Fitting an antibody to a hydrogenase subunit

A protein surface that mixes oily side chains, exposed backbone and charges of both signs poses an awkward problem: a binder must cover the nonpolar parts without leaving buried polar groups short of partners. Here that surface belongs to the nickel-dependent hydrogenase large subunit of Bacillus velezensis, and the binder is an antibody Fv. All structures and binding effects described here are computed, not measured.

The target sequence, possibly one domain of the protein: MKHYEVTRHAVDRAVERLGISRPQAAGHIRNLMQTAFYVGDLSNEHGHRTKAFDHIKSRTRLIVDGIRVVTVYKMGSFGASRR

The starting antibody: VH: QVQLQQSGAELVKPGASVKLSCKASGYTFTDDYAYWVKQRPGQGLEWIGEIYTGNGKTNFNEKFKSKATLTVDKSSSTAYMQLSSLTSEDSAVYYCTRWLFTLYWGQGTLVTVSA VL: DIQMTQSPASLSVSVGETVTITCRASENIDNQLAWYQQKQGKSPQLLVYAAKNLADGVPSRFSGSGSGTQYSLKINSLQSEDFGSYYCQHNKNAPRTFGGGTKLEIK

Co-folded model of the target and the binder:
Amino acid sequence: MKHYEVTRHAVDRAVERLGISRPQAAGHIRNLMQTAFYVGDLSNEHGHRTKAFDHIKSRTRLIVDGIRVVTVYKMGSFGASRR
Amino acid sequence: QVQLQQSGAELVKPGASVKLSCKASGYTFTDDYAYWVKQRPGQGLEWIGEIYTGNGKTNFNEKFKSKATLTVDKSSSTAYMQLSSLTSEDSAVYYCTRWLFTLYWGQGTLVTVSA
Amino acid sequence: DIQMTQSPASLSVSVGETVTITCRASENIDNQLAWYQQKQGKSPQLLVYAAKNLADGVPSRFSGSGSGTQYSLKINSLQSEDFGSYYCQHNKNAPRTFGGGTKLEIK
Repeated sequence: MKHYEVTRHAVDRAVERLGISRPQAAGHIRNLMQTAFYVGDLSNEHGHRTKAFDHIKSRTRLIVDGIRVVTVYKMGSFGASRR
Repeated sequence: QVQLQQSGAELVKPGASVKLSCKASGYTFTDDYAYWVKQRPGQGLEWIGEIYTGNGKTNFNEKFKSKATLTVDKSSSTAYMQLSSLTSEDSAVYYCTRWLFTLYWGQGTLVTVSA
Repeated sequence: DIQMTQSPASLSVSVGETVTITCRASENIDNQLAWYQQKQGKSPQLLVYAAKNLADGVPSRFSGSGSGTQYSLKINSLQSEDFGSYYCQHNKNAPRTFGGGTKLEIK
């Protein structure tokens, strides 16, 4: 599995959005990437290309630029599927 | 539950165009990735391309770049694929798929190109 | 573009046997590999993602393995409902090309 760098912004988002302690955040994010599914490409507001990966079990989306995880989102069980 | 409903079978003449649809239901937001797959009778799967419903950005298999046009209508959660300049080689079942933390498949649309 | 070479193209086996299907990628795909099962007359279904992870509802007799350019799908103790076609697909980048498929037939 590819080694990923984790940006300060991604750590901040993991603390804020995933509730992970700051000392553990980078390791946690790298662990999520080990089984994440590559979903597709994105462009930011400046046309820069990034990739979206989804960790299915935790419903976490990770945005990656090259080898850097630049942000994370918790998607949860929101209305993507109503059971 | 998430469901993908594809448009019905098409019988079309060579040189014509056809527009296939793939409507998603059973969830409350439209920003996802739609992928399209071709399967000729008795043959394997070919990846055609993808579109992100949030901004309409596409990626294609080069083989299909001049054949297929992908669009979305976010308000109806519907992805579209238009196939142009049809030939007998375009006769196939076309699947749409949508990614929502797993991969959902539509039932497929049969396109038959016949003179 | 990354090419996927899948083997064998077909396989004739009996219920209860163990089957291995392989895929080779033309370059490293960093475990971004999925396996699909397609039963006759049905849509494909996701079986394995990220090389080794079973999709929800997939029986434990299925397993994926491999890394780099070499990947395998193993079916232990084949059941009658397992006959059909199997495809690998890389998900490293677009185009997300499929392998040529393996048709699994009853002997």

Numbering is sequential along each chain. Antibody residues are marked heavy or light, and the rest belong to the target. Each mutant is built on, and compared with, the best design so far, called the incumbent.

Heavy G26V changes a CDR-H1 glycine that has no stable target contact. If the antibody carries this mutation, it is predicted to bind less strongly. The valine meets target F78 and the heavy D31 backbone bonds to R61, but heavy N59 loses its hydrogen bond to D41. Replacing a flexible glycine may disturb the fit some distance away.

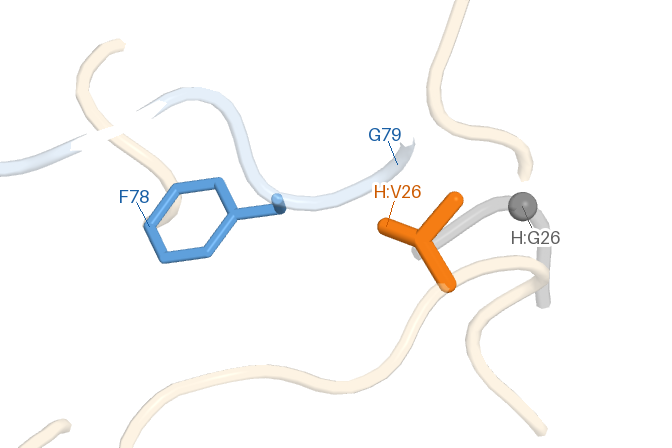
Heavy G26V near target F78 and G79, with the old side chain gray, the new one orange and target residues blue. The close-ups each come from a single predicted structure, whose polar contacts are dashed; the discussion ignores those that don't recur across predictions.

Heavy F101Y adds a hydroxyl to a CDR-H3 ring that rests against target D54, R59 and M75. In this mutant, predicted binding is diminished. No reliable pose emerges, so the contacts cannot explain why.

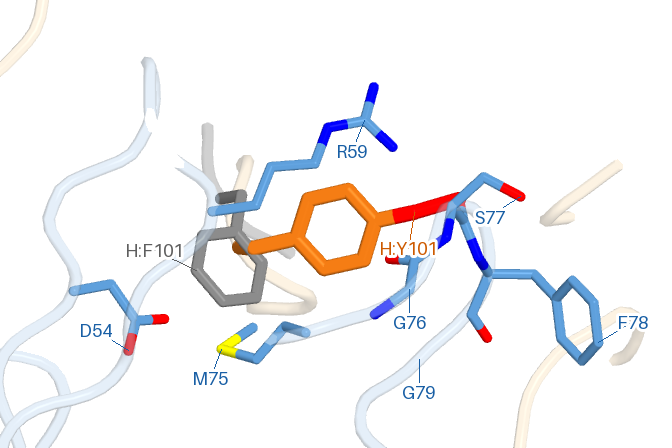
Heavy F101Y with target D54, R59 and M75.

Light Y49G removes a framework ring lying on target I56. With it in place, the antibody is expected to underperform the incumbent by far. Its placement becomes uncertain, though losing cover over a nonpolar side chain is a plausible cost.

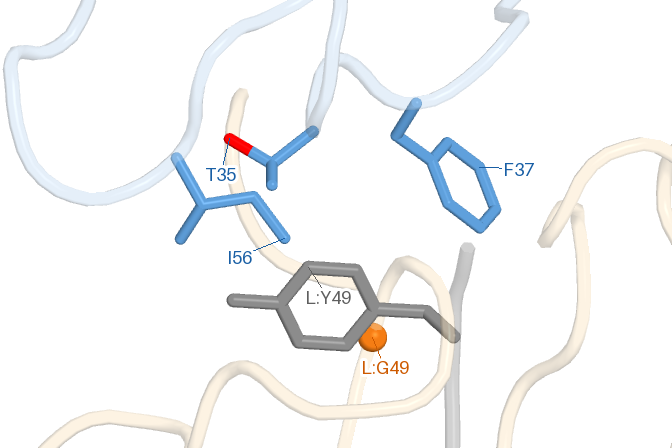
Light Y49G with target T35, F37 and I56.

Heavy K57D + light Q32Y + light Y49I replaces a lysine near the like-charged target R49, a glutamine bonded to the backbone of A36 and Y38, and the ring on I56. The modelled hold on the target loosens greatly. Without a dependable pose or separate tests, no single mutation can take the blame.

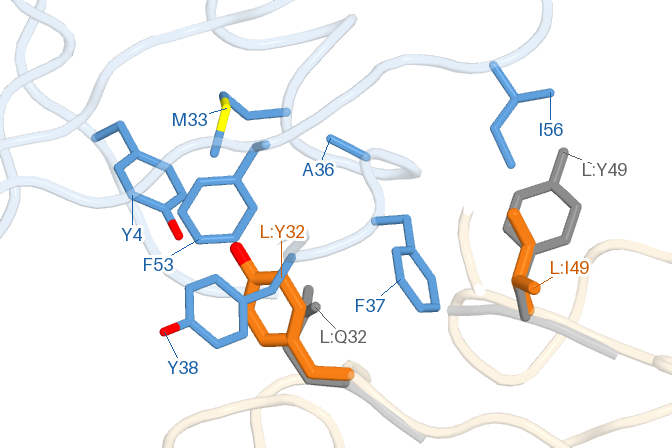
Light Q32Y + light Y49I laid onto the earlier pose, with target A36, Y38 and I56.

Heavy G26R + heavy T28S + light R96Y alters two residues without lasting contacts, plus an arginine that lies against target Y38 and bonds to the backbone of Y38 and V39. This antibody is predicted to fall far short of the incumbent. Its pose is unresolved, so the loss of the arginine's hydrogen bonds is only a possible cause.

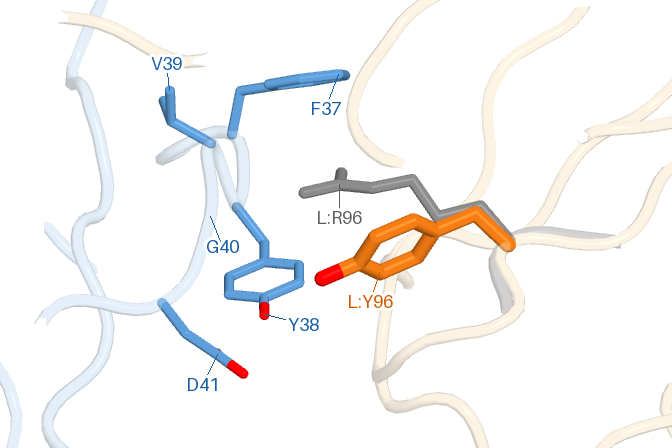
Light R96Y laid onto the earlier pose, with target Y38 and V39.

Heavy F29L + light D30W + light Y49G changes residues touching target F78 and G79, K2, and I56, respectively. The prediction: a worse binder. The pose shifts, and the tryptophan still meets K2, but the leucine and glycine make no steady contact and heavy N59 releases D41. The penalty is smaller than for light Y49G alone, suggesting some compensation by the other mutations.

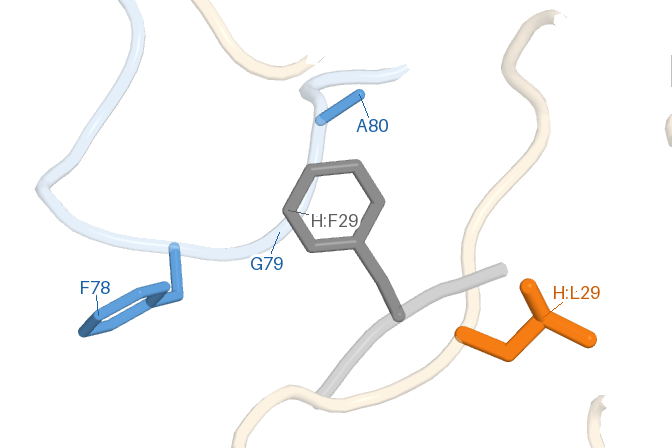
Heavy F29L with target F78, G79 and A80.

Heavy F101L trades the ring against target D54, R59 and M75 for a branched side chain. If so mutated, the antibody is expected to bind less strongly. Leucine keeps those neighbours and adds I56, while the bond from heavy N59 to D41 disappears. Since tyrosine also fares worse, this spot seems to prefer a flat, wholly nonpolar ring.

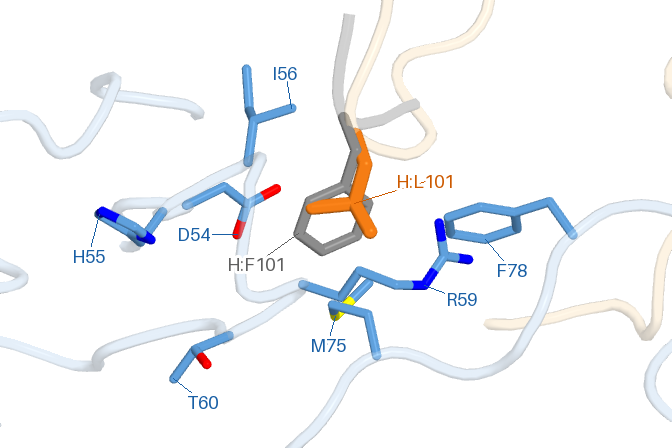
Heavy F101L with target D54, I56, R59 and M75.

Heavy Y27R replaces a CDR-H1 tyrosine with no settled contact. Computed binding is enhanced, and this mutant becomes the incumbent. The arginine and heavy L100 both reach target F78, and heavy K57 no longer sits close to R49. Arginine can lie flat against an aromatic ring, which may outweigh its own closeness to the positive target R59.

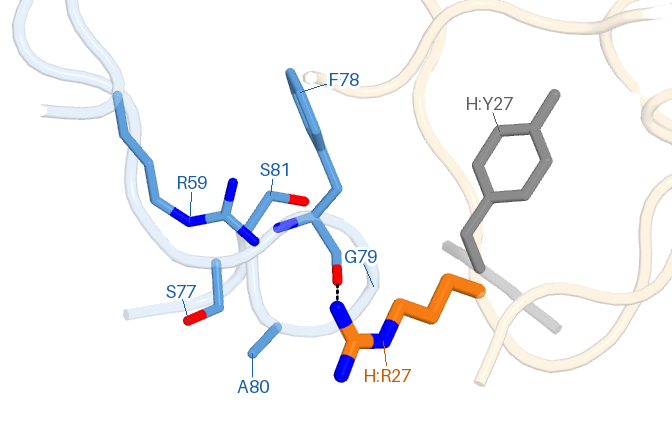
Heavy Y27R with target R59 and F78.

Heavy Y33F + heavy K57V + light R96K involves both chains. The tyrosine covers target V39 and G40 and bonds to the D41 backbone, the lysine grazes S43, and the arginine grips Y38 and V39. With these mutations in place, the antibody is predicted to outperform the incumbent, and all three are carried forward.

Heavy F33 now contacts V39, G40, D41, A52 and R61, while heavy V57 lies along D41, L42 and S43. Light K96 still touches Y38 and bonds to the V39 backbone. Heavy E50 takes over the D41 backbone bond despite their like charges, and heavy N55 bonds to S43. Broader packing with backbone still satisfied may explain the joint gain.

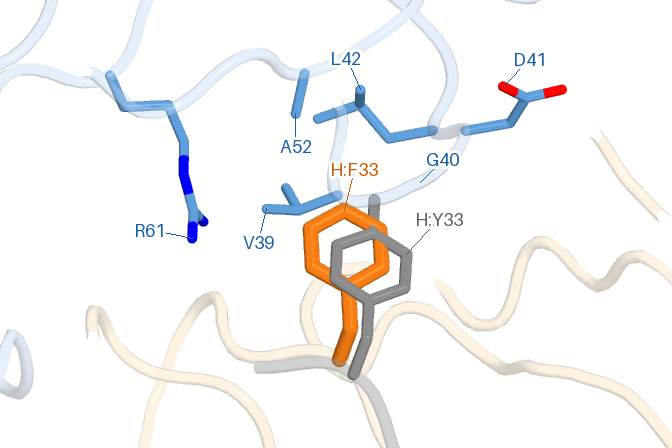
Heavy Y33F with target V39, G40, D41, A52 and R61.

Heavy F29I replaces a ring that by now only brushes target F78. The modelled hold tightens, making this the new incumbent. Isoleucine settles against F78, probably because its compact, branched shape fits there more closely.

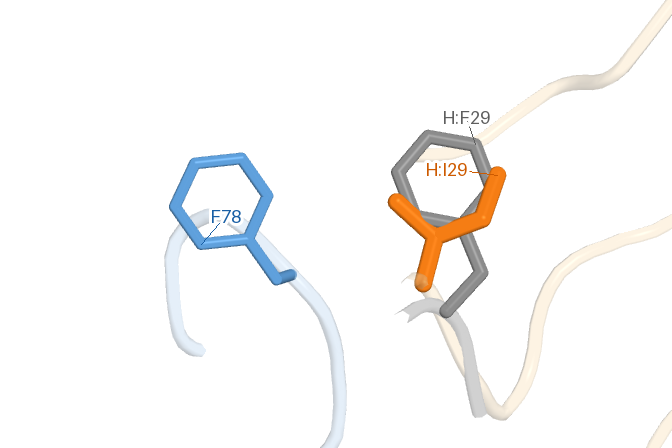
Heavy F29I with target F78.

Heavy T28F + heavy N55S + light N91Y changes a threonine skimming target F78, an asparagine bonded to S43, and another that touches F37 and bonds to the Y38 backbone. The resulting antibody is computed to trail the incumbent badly. Neither new heavy residue keeps a contact, and the tyrosine meets F37 without the backbone bond. Heavy V2, I29 and T30 also let go of F78, so the damage probably has several sources.

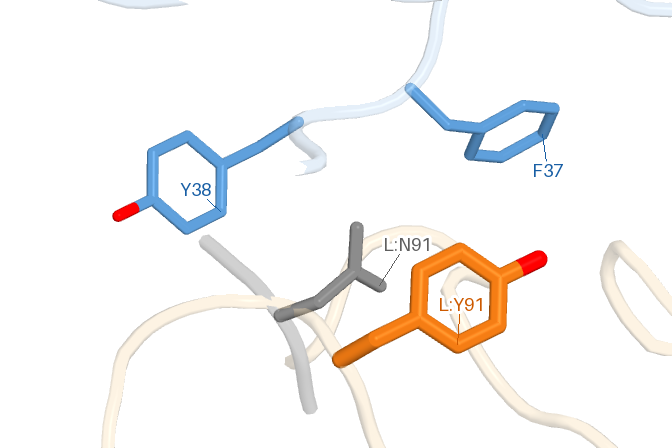
Light N91Y with target F37 and Y38.

Heavy D31Y + heavy W99E replaces an aspartate bonded to target R61 and A80, and a tryptophan that spans F37, V39 and I56 while bonding to D54. The prediction: a much worse binder. The tyrosine rests on A80 and S81. The glutamate keeps V39 and forms a salt bridge with R61, but leaves F37 and I56 and sits near the negative D54, likely a poor exchange.

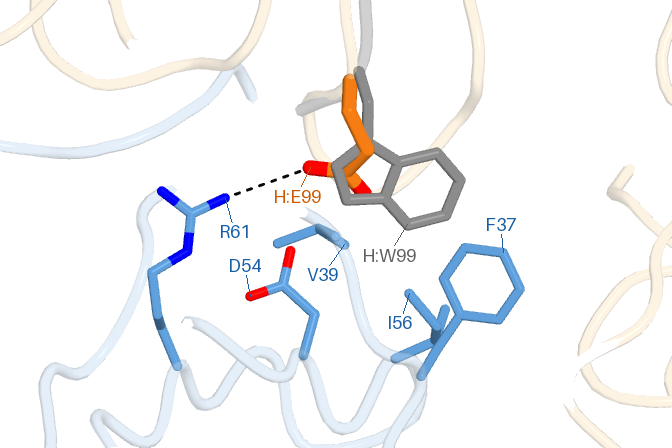
Heavy W99E with target F37, V39, D54, I56 and R61.

Heavy I29V + heavy W99Y shrinks both the isoleucine on target F78 and that same tryptophan. If changed this way, the antibody is predicted to bind far less strongly. Tyrosine retains F37, V39 and the D54 bond but misses I56, while the valine, heavy V2 and heavy T30 lose F78. Either smaller side chain may lack the necessary reach.

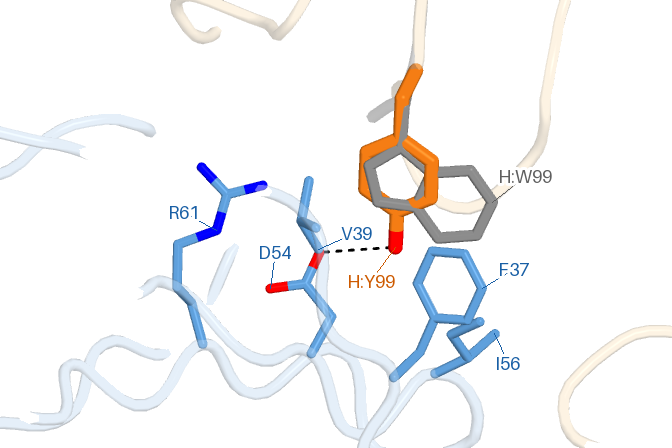
Heavy W99Y with target F37, V39, D54 and I56.

Light N91D turns the amide that touches target F37 and bonds to the Y38 backbone into an acid. In this mutant, predicted binding is greatly diminished. The antibody adopts a different pose, with the aspartate against S77 and F78 and bonded to S77. Aspartate's charged side chain cannot donate a hydrogen bond, which may make the original arrangement untenable.

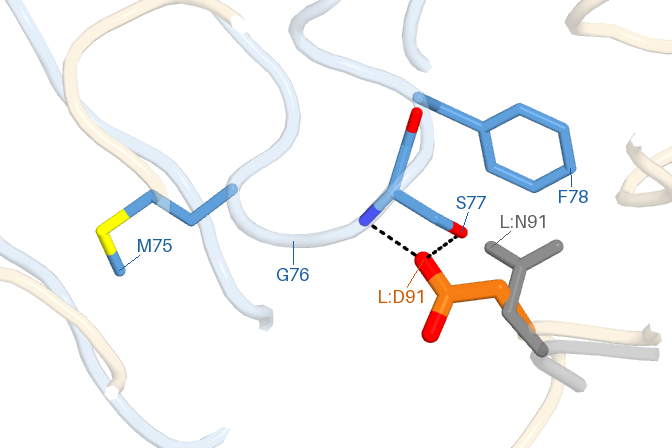
Light N91D with target S77 and F78, the old binder laid onto the new pose.

Heavy D31L + heavy N55Q changes the aspartate bonded to target R61 and A80 and the asparagine bonded to S43. With both in place, the antibody is expected to outperform the incumbent, and it takes over. Leucine keeps the backbone bond to R61 and gains M75 and G79, while glutamine lies against S43 and bonds to its backbone. Added nonpolar contact plausibly outweighs some losses around D41, though neither mutation is tested alone.

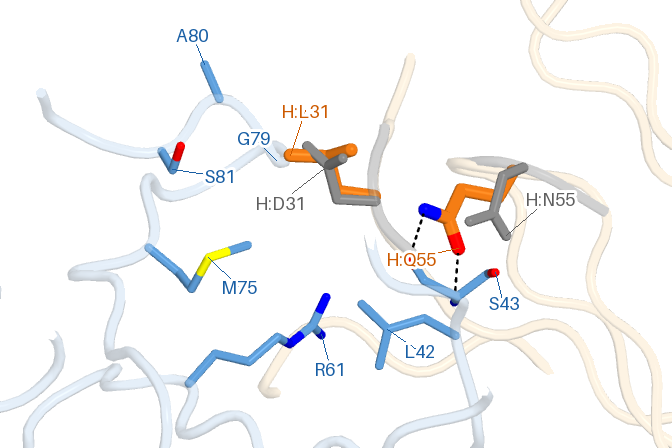
Heavy D31L + heavy N55Q with target S43, R61, M75 and G79.

Light K92W replaces a lysine in glancing contact with target Y38. The computed hold is essentially unchanged, and the incumbent stays. The tryptophan also only grazes Y38, and light Y49 loses a contact with F37. Extra bulk seems to offer little at this fringe position.

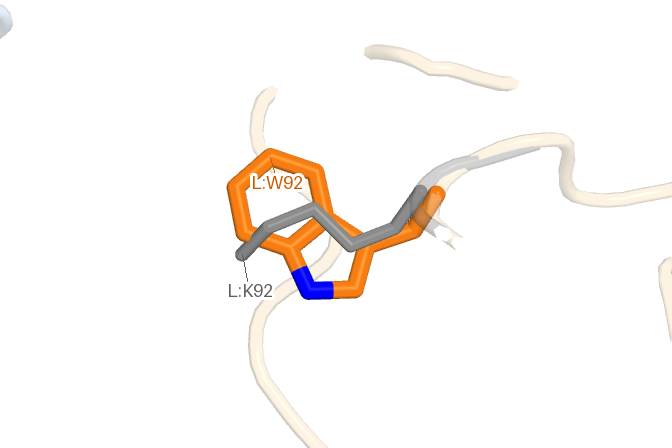
Light K92W, with no target residue close enough to be drawn.

The best design overall is heavy Y27R + F29I + D31L + Y33F + N55Q + K57V with light R96K. It has a confidently modelled interface and is predicted to bind far better than the starting antibody.

Its sequence: VH: QVQLQQSGAELVKPGASVKLSCKASGRTITLDFAYWVKQRPGQGLEWIGEIYTGQGVTNFNEKFKSKATLTVDKSSSTAYMQLSSLTSEDSAVYYCTRWLFTLYWGQGTLVTVSA VL: DIQMTQSPASLSVSVGETVTITCRASENIDNQLAWYQQKQGKSPQLLVYAAKNLADGVPSRFSGSGSGTQYSLKINSLQSEDFGSYYCQHNKNAPKTFGGGTKLEIK

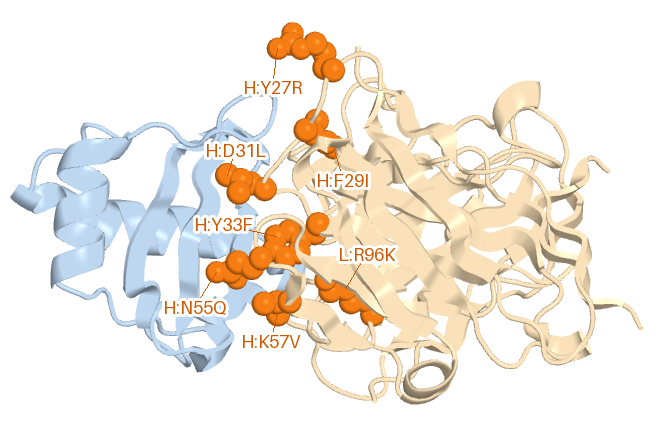
The final complex, with the target pale blue, the antibody pale orange and side chains that differ from the start as orange spheres.

Against this target, the predictions favor an aromatic core: tryptophan at heavy 99 over F37, V39 and I56 with a bond to D54, phenylalanine at heavy 101 beside R59 and M75, and tyrosine at light 49 on F37 and I56. The target backbone from A36 to V39 wants hydrogen-bond partners, supplied by heavy Y35 and light Q32, N91 and K96.

Around that core, they favor arginine at heavy 27 and isoleucine at heavy 29 against F78. Nonpolar side chains at heavy 31, 33 and 57 and glutamine at heavy 55 also fit, though their support comes only from combined mutants. They argue against stripping or altering the core rings, placing an acid at light 91 or probably heavy 99, and accepting a new contact without checking what is lost elsewhere.